A protein surface that mixes charged and greasy side chains poses an awkward problem: a binder must cover the nonpolar parts without stripping water from charges it cannot pair. The site here, on S-adenosylmethionine decarboxylase proenzyme, is such a surface, a helix rich in acidic and basic residues flanked by partly hydrophobic loops. All structures and effects on binding described here come from computational prediction, and none has been measured.

Target: MKKPVHKHLIIRAECNNTPTDQYVVEKWMRELIRDIGMLICKGPISAYVDEPGNRGLTCVTIIETSHVSMHVWDESDPGLVQLDVYTCGPFDTKIVFNKLKKSFDPIKIQWKYLDREHDLKEVPIDK

Starting binder, with 66 residues: VSTDDEFDAILQAAVEELREQGADDDDLEYLEDLSQMHRERGSVERFRERAEEEVEFAVRYAAYQQ

Computed backbone of the complex, before any changes:
Amino acid sequence: MKKPVHKHLIIRAECNNTPTDQYVVEKWMRELIRDIGMLICKGPISAYVDEPGNRGLTCVTIIETSHVSMHVWDESDPGLVQLDVYTCGPFDTKIVFNKLKKSFDPIKIQWKYLDREHDLKEVPIDK
Amino acid sequence: VSTDDEFDAILQAAVEELREQGADDDDLEYLEDLSQMHRERGSVERFRERAEEEVEFAVRYAAYQQ
Repeated sequence: MKKPVHKHLIIRAECNNTPTDQYVVEKWMRELIRDIGMLICKGPISAYVDEPGNRGLTCVTIIETSHVSMHVWDESDPGLVQLDVYTCGPFDTKIVFNKLKKSFDPIKIQWKYLDREHDLKEVPIDK
Repeated sequence: VSTDDEFDAILQAAVEELREQGADDDDLEYLEDLSQMHRERGSVERFRERAEEEVEFAVRYAAYQQ
């Protein structure tokens, strides 16, 4: 039995190709979760909020042991994508960054990679 | 009936439904990948549930494409 690995990858990306379609985002989410080797328990579930000044899409998926979520803010140019990948099993962070780059054409990516089991400390990502 | 036979039956039924809904090769590949991931974990009942969700997603997506 593998020991849990509690890692949380938090990403902020400014993107030229920002997704706003719920089905596009839900499909993207399913593919990402497959690609990092995780199984879905519930979802993806998404909702678009069409309120001026606060327009955006939220997509949340419960995976076996944790969750993956994405928020899209589409009122700015470039748009803003926020992605949370929290797992209780190991995953290759390069897969996440590569899929973002392929899909959303980010011009700026910032992240934190946290060990949520041990002191919530920031740890290096795998290259 | 082996566990592999159960996975195959669920996969075949879901693939047939996805094709009827007009699912593309990416959606079929995704379902096949899910089947393999669940086989490695021995989780036939979880795969059955997920295959049903994939069919439901395909139905919603086909309606969206209208």

The binder's second helix lies against target Arg34 and the loop from Gly37 to Leu39. Its third helix runs from target Ile40 past Arg30 and Lys27 to Tyr23. Each variant carries substitutions in the binder and is compared with the template, the best design so far, which at first is the starting binder.

## Variant 1: D33Y

D33Y is predicted to impair binding. Binder Asp33, in the second helix, rests against target Arg34 and forms a salt bridge with it. Tyrosine removes the negative charge and adds a bulky ring, and either change could upset that pairing. The variant has no reliable modelled placement, so the tyrosine's contacts are unknown.

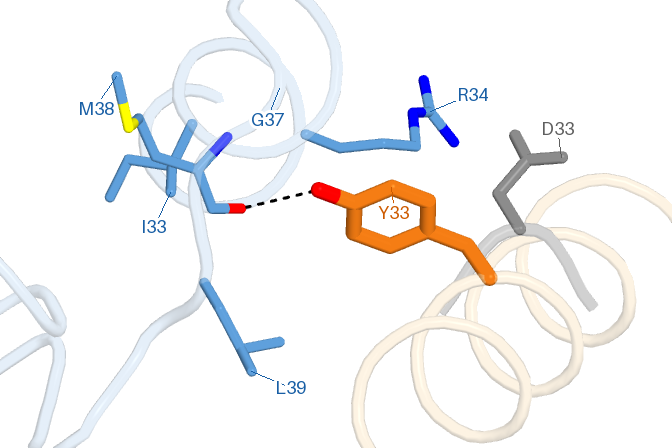
D33Y near target Arg34, Gly37, Met38 and Leu39, with the old side chain in gray, the new one in orange and target residues in blue. Only one of the repeated predictions is pictured each time, with dashes for its possible hydrogen bonds; the text follows the consensus of the predictions, so the two can differ.

## Variant 2: M37R and Y61D

With M37R and Y61D, predicted affinity decreases sharply. Binder Met37, in the second helix, lies across target Arg34, Gly37, Met38 and Leu39, while Tyr61, in the third, touches target Tyr23. Both substitutions put a charge where an uncharged side chain covered the target, which is probably costly. No dependable arrangement of the complex emerges, and the blame cannot be divided between them.

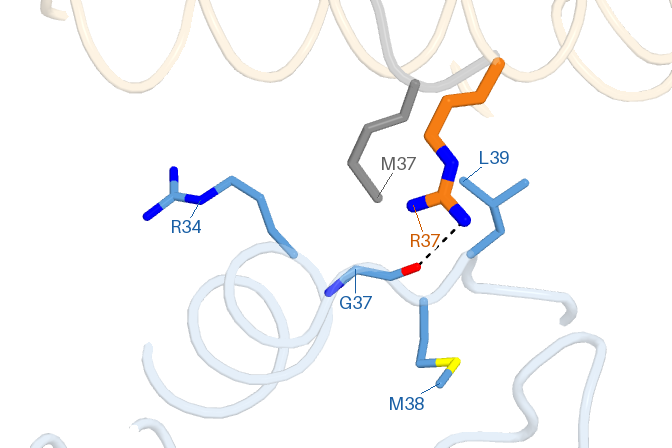
M37R beside target Arg34, Gly37, Met38 and Leu39.

## Variant 3: R50H

R50H is predicted to be harmful. Binder Arg50, in the third helix, contacts target Ile40 and hydrogen-bonds to the backbone of Gly43, although it also sits near the like charge of target Arg30. Histidine keeps only the Ile40 contact, and binder Glu54 settles against target Arg30. The lost hydrogen bond may matter, but so may the fit of a rigid ring where a flexible chain used to be.

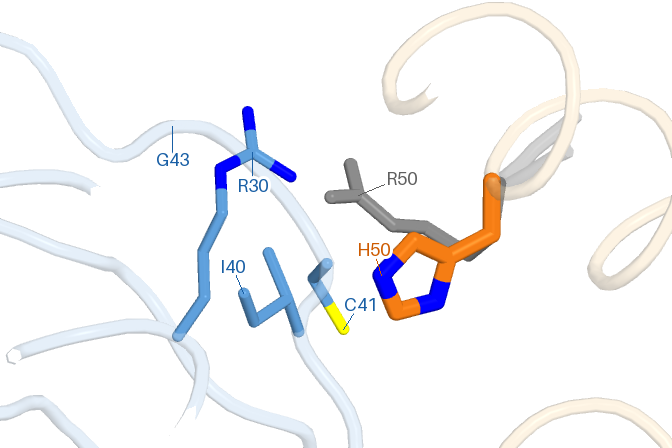
R50H among target Arg30, Ile40, Cys41 and Gly43.

## Variant 4: Y64V

Y64V leaves predicted binding essentially unchanged. Near the end of the third helix, binder Tyr64 touches target Asp21 and Tyr23 and hydrogen-bonds to the aspartate. Valine retains just the Tyr23 contact, suggesting that the ring and its hydrogen bond add little.

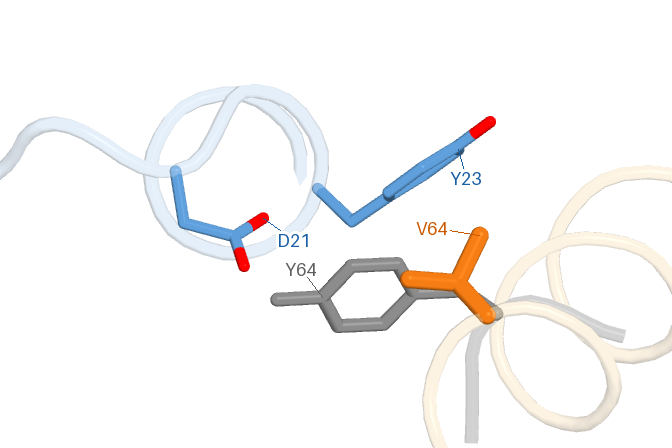
Y64V next to target Asp21 and Tyr23.

## Variant 5: Y64E

Y64E is predicted to be harmless, with no real gain either. The glutamate makes no lasting contact with the target, giving up both Asp21 and Tyr23, and binder Phe57 loses touch with target Lys27. Position 64 appears to be a tolerant edge of the interface, where a charged side chain can stay in water.

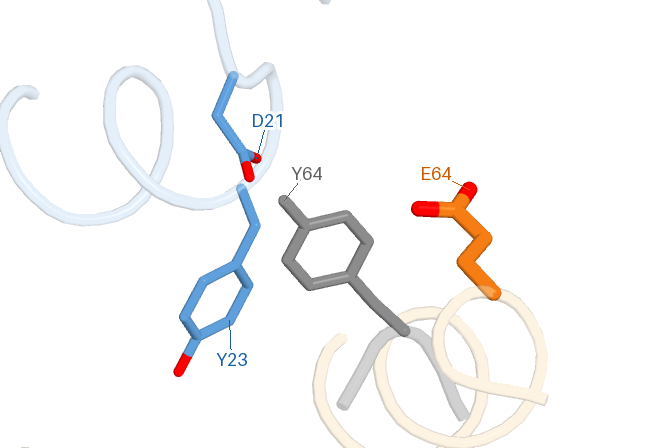
Y64E with target Asp21 and Tyr23.

## Variant 6: Y61F

Predicted affinity increases with Y61F. Binder Tyr61 touches only target Tyr23, whereas phenylalanine also reaches Val24 and Lys27. Without a hydroxyl that needs water or a hydrogen-bond partner, the ring can plausibly settle further into this nonpolar patch, which includes the hydrocarbon part of the lysine. This variant becomes the template.

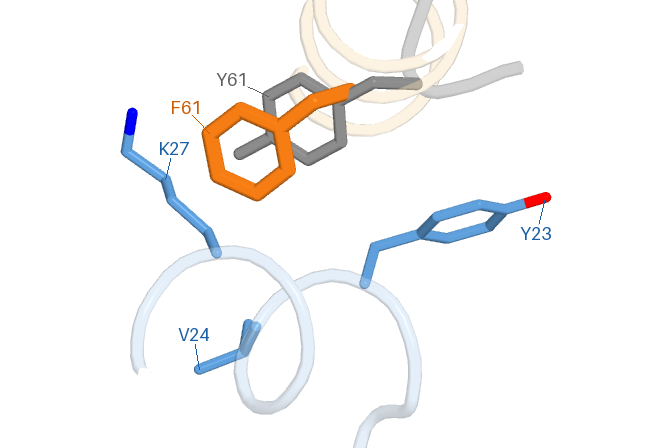
Y61F against target Tyr23, Val24 and Lys27.

## Variant 7: R50Q and R60E

Together, R50Q and R60E are predicted to impair binding severely. Binder Gln50 only grazes target Ile40 and lacks the hydrogen bond to Gly43. Further along the third helix, Glu60 keeps the contact that Arg60 made with target Tyr23.

Both substitutions remove a positive charge from near target Arg30, which might seem favorable. However, Glu60 brings a negative charge toward target Glu26, the salt-bridge partner of Arg60 in the starting design. Repulsion there is possible, but neither substitution is tested alone.

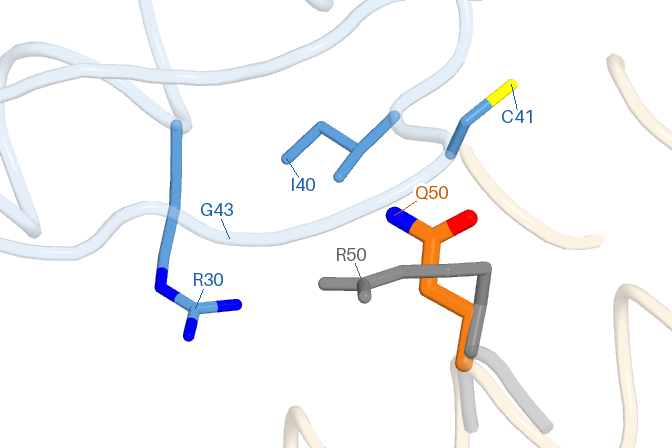
R50Q near target Arg30, Ile40, Cys41 and Gly43.

## Variant 8: E54D

Predicted binding is reduced by E54D. Binder Glu54, in the third helix, forms a salt bridge with target Arg30, and aspartate preserves it. Elsewhere, binder Arg60 loses contact with target Tyr23. Holding the same bridge with a shorter side chain may shift the helix, so matching the charge is not necessarily enough.

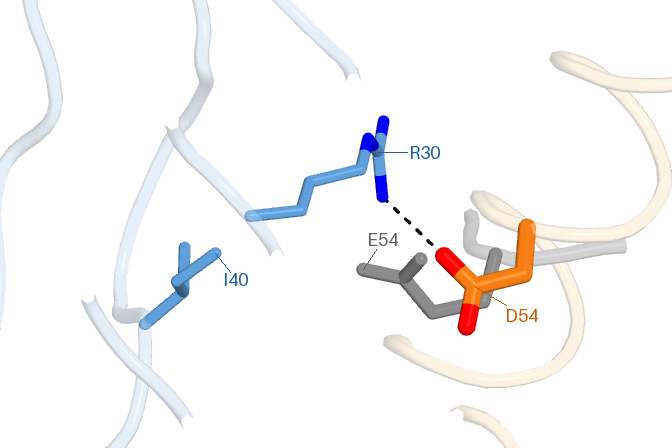
E54D beside target Arg30 and Ile40.

## Variant 9: R50Q and Y64S

The combination of R50Q and Y64S is predicted to improve binding. Binder Gln50 brushes target Leu39 and Ile40, giving up the Gly43 hydrogen bond but also the like-charge encounter with Arg30. Ser64 stays against target Tyr23, and neighboring binder Gln65 takes over hydrogen bonding to Asp21. Binder Tyr30 gains a contact with target Glu31, while binder Asp27 comes near that same negative charge.

Neither substitution can claim the credit alone. The result does show that the Gly43 bond is dispensable in this setting, so its loss is an incomplete explanation for R50H. It also points to R60E as the likelier trouble in variant 7. Both substitutions enter the template.

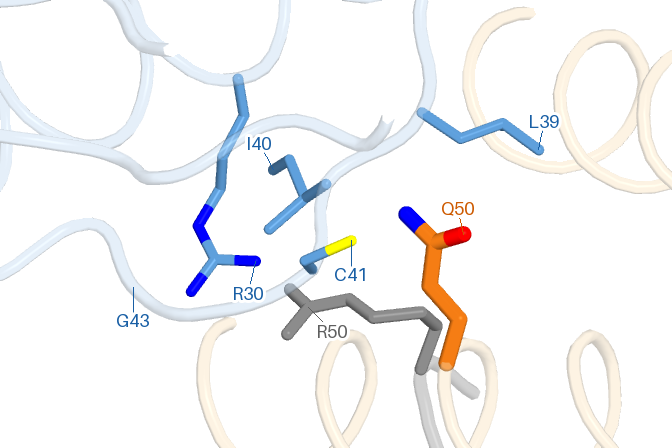
R50Q with target Arg30, Leu39, Ile40, Cys41 and Gly43.

## Variant 10: D33E

D33E causes a large decrease in predicted affinity. Glutamate keeps the charge with which binder Asp33 pairs with target Arg34, yet the complex can no longer be modelled with confidence. Taken with D33Y, this suggests that the position needs a short side chain, with even one extra methylene disturbing the fit.

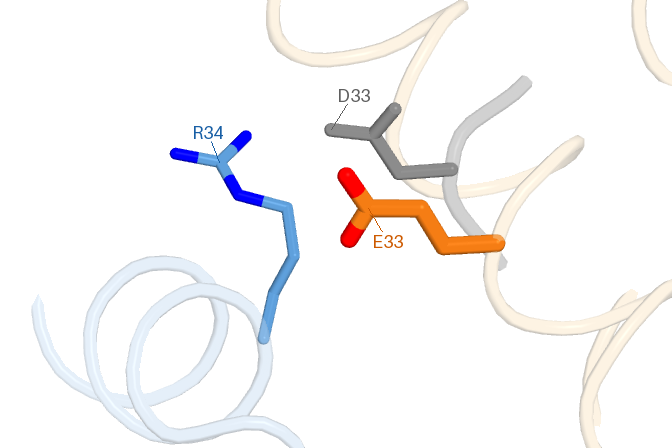
D33E next to target Arg34.

## Variant 11: R46L

R46L is predicted to be very harmful. Binder Arg46, early in the third helix, forms a salt bridge with Glu64 in a target loop. Leucine has neither the charge nor the reach, and makes no persistent target contact. Binder Asp27 and Tyr30 also draw away from target Glu31, hinting that the bridge helps set the binder's overall position.

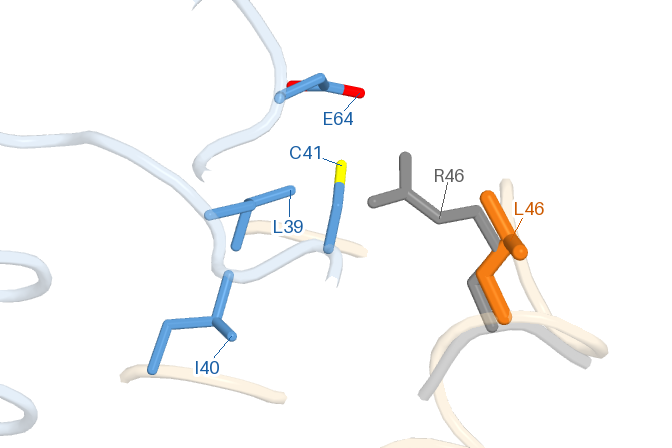
R46L near target Leu39, Ile40, Cys41 and Glu64.

## Variant 12: L34I and F57M

Predicted binding is greatly reduced by L34I with F57M. Binder Leu34, in the second helix, touches target Arg34, a contact that isoleucine loses. Binder Phe57, in the third, spans target Tyr23, Glu26, Lys27 and Arg30, while methionine holds only Glu26 and Arg30. Binder Asp27 and Tyr30 move off target Glu31, and Arg60 moves away from target Arg30. Both replacements are hydrophobic, so shape is the likely issue, though this variant cannot say at which position.

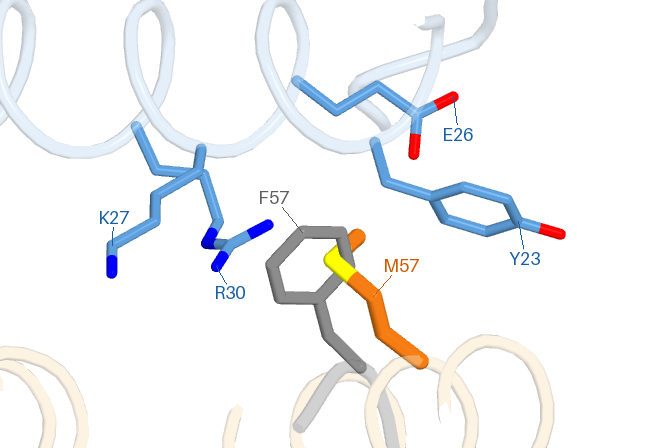
F57M against target Tyr23, Glu26, Lys27 and Arg30.

## Variant 13: F57M

On its own, F57M is predicted to impair binding strongly. The variant yields no trustworthy placement on the target. The broad ring of binder Phe57 probably covers target Tyr23 and the stems of the nearby charged side chains in a way that slender methionine cannot. This substitution could account for the previous result, leaving the effect of L34I unknown.

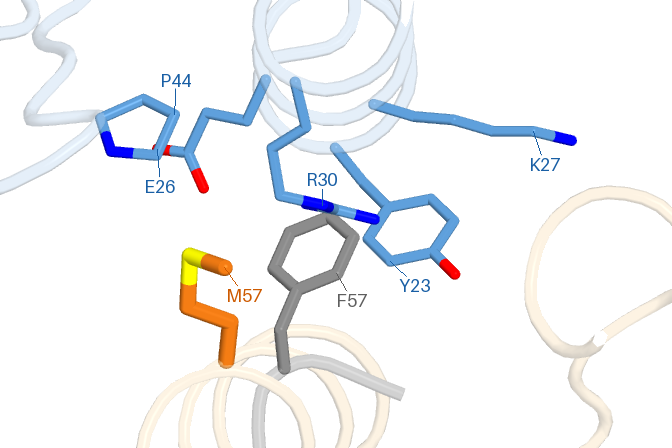
F57M among target Tyr23, Glu26, Lys27, Arg30 and Pro44.

## Variant 14: A51L

A51L is predicted to be helpful. Neither alanine nor leucine at this third-helix position makes sustained contact with the target, and the only interface change is that binder Tyr30 leaves target Glu31. The contacts do not explain the gain, although better packing within the binder is one possibility. Leu51 joins the template.

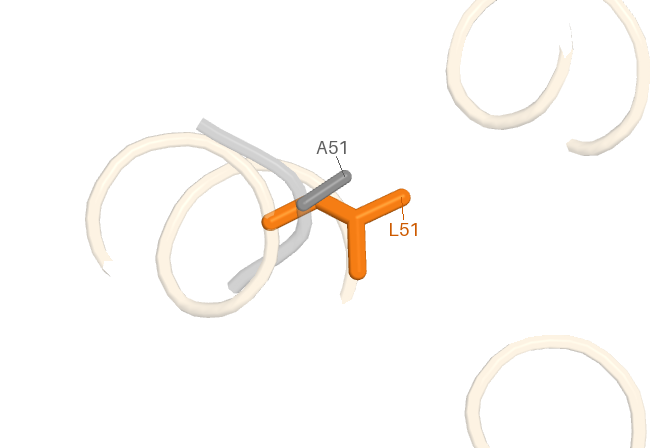
A51L, with no target residue close enough to be drawn.

## Variant 15: D25E and H38Y

Predicted binding is about the same with D25E and H38Y. Binder position 25, at the start of the second helix, stays clear of the target with either acid. Tyr38 leans on target Leu39 as His38 did, so either ring seems able to cover it. Binder Glu54 loses its close packing with target Arg30, at no evident net cost. The template is kept.

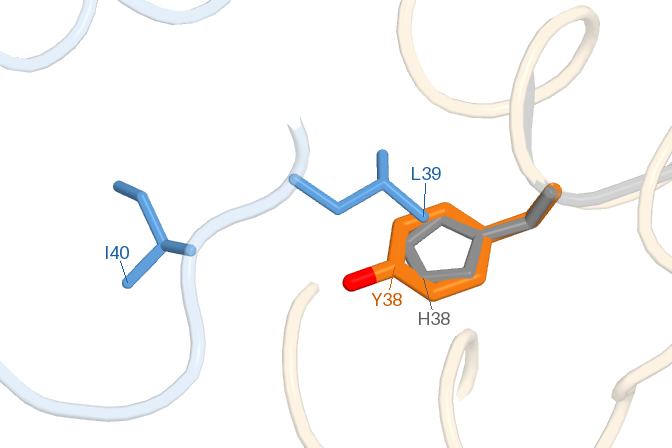
H38Y beside target Leu39 and Ile40.

## Variant 16: D25E

D25E alone is predicted to be harmless and brings no benefit. Again, neither side chain engages the target, which suggests that H38Y was also close to neutral. The same aspartate-to-glutamate exchange was very costly at binder position 33: whether a substitution is conservative depends on where it sits.

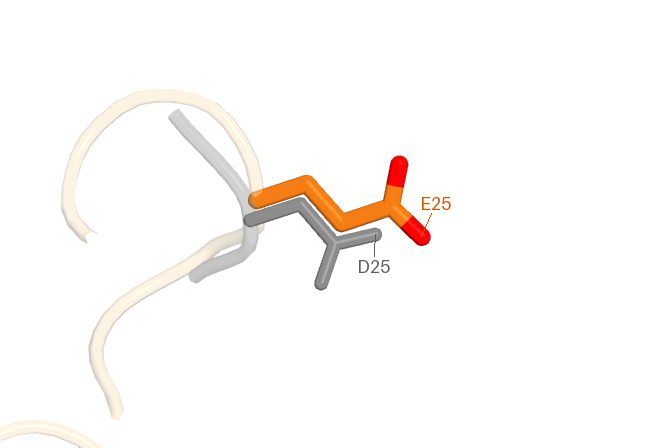
D25E, with no target residue near enough to show.

## Variant 17: D33S and F61M

Predicted affinity decreases steeply with D33S and F61M. Binder Ser33 still touches target Arg34 but cannot form the salt bridge. Met61 keeps target Tyr23 and Lys27 but misses Val24, and binder Gln65 loses its hydrogen bond to target Asp21. Binder Leu34 regains contact with target Arg34 and Arg46 re-forms its bridge to target Glu64, without making up the difference. Either the missing charge or the missing ring could be responsible, or both.

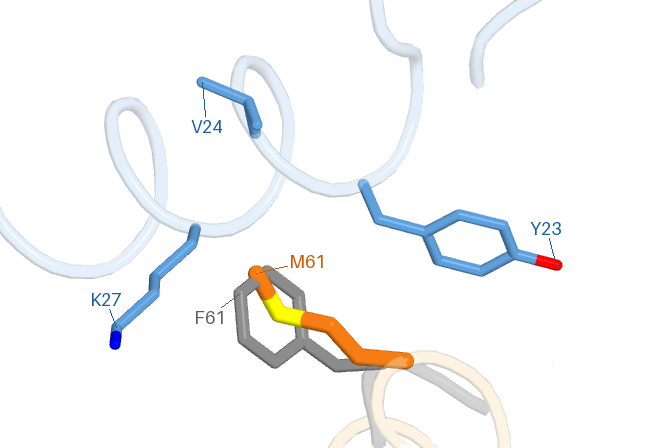
F61M with target Tyr23, Val24 and Lys27.

## What the target wants

The best design is variant 14, which carries R50Q, A51L, Y61F and Y64S. Its predicted binding is far better than that of the starting binder, and its interface is modelled with confidence.

Final binder: VSTDDEFDAILQAAVEELREQGADDDDLEYLEDLSQMHRERGSVERFREQLEEEVEFAVRFAASQQ

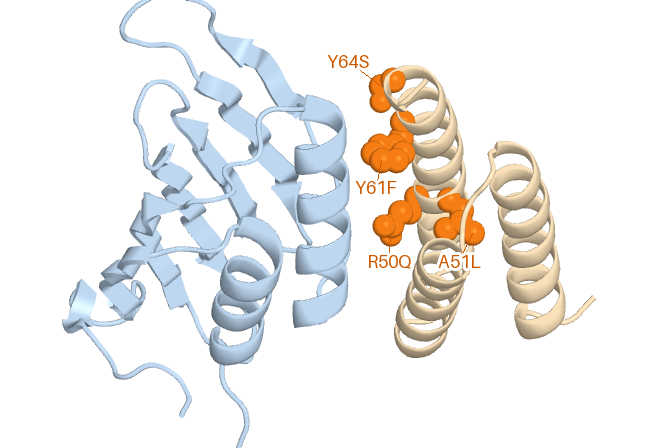
The final complex, with the target in pale blue, the binder in pale orange and side chains that differ from the start as orange spheres.

The predictions favor aromatic cover along the target helix, with phenylalanine at binder positions 57 and 61 lying over target Tyr23, Val24, Lys27 and the stems of Glu26 and Arg30. They also favor acids of the proper length opposite the target's arginines: binder Asp33 for Arg34, and Glu54, joined in the final model by Glu53, for Arg30. At the target's loops they favor keeping Arg46, although it is binder Arg41 that bridges to target Glu64 in the final model. Binder Met37 and a ring at position 38 cover target Leu39.

Binder positions 25 and 64 appear tolerant. Leucine is favored at 51 for reasons the interface does not reveal, and glutamine at 50 is supported only in combination with Ser64. The predictions argue against a longer side chain at 33, a shorter acid at 54, leucine at 46, histidine at 50 and methionine at 57. With less certainty, because these changes came in pairs, they also discourage new charges at 37 and 61, an acid at 60, serine at 33 and methionine at 61.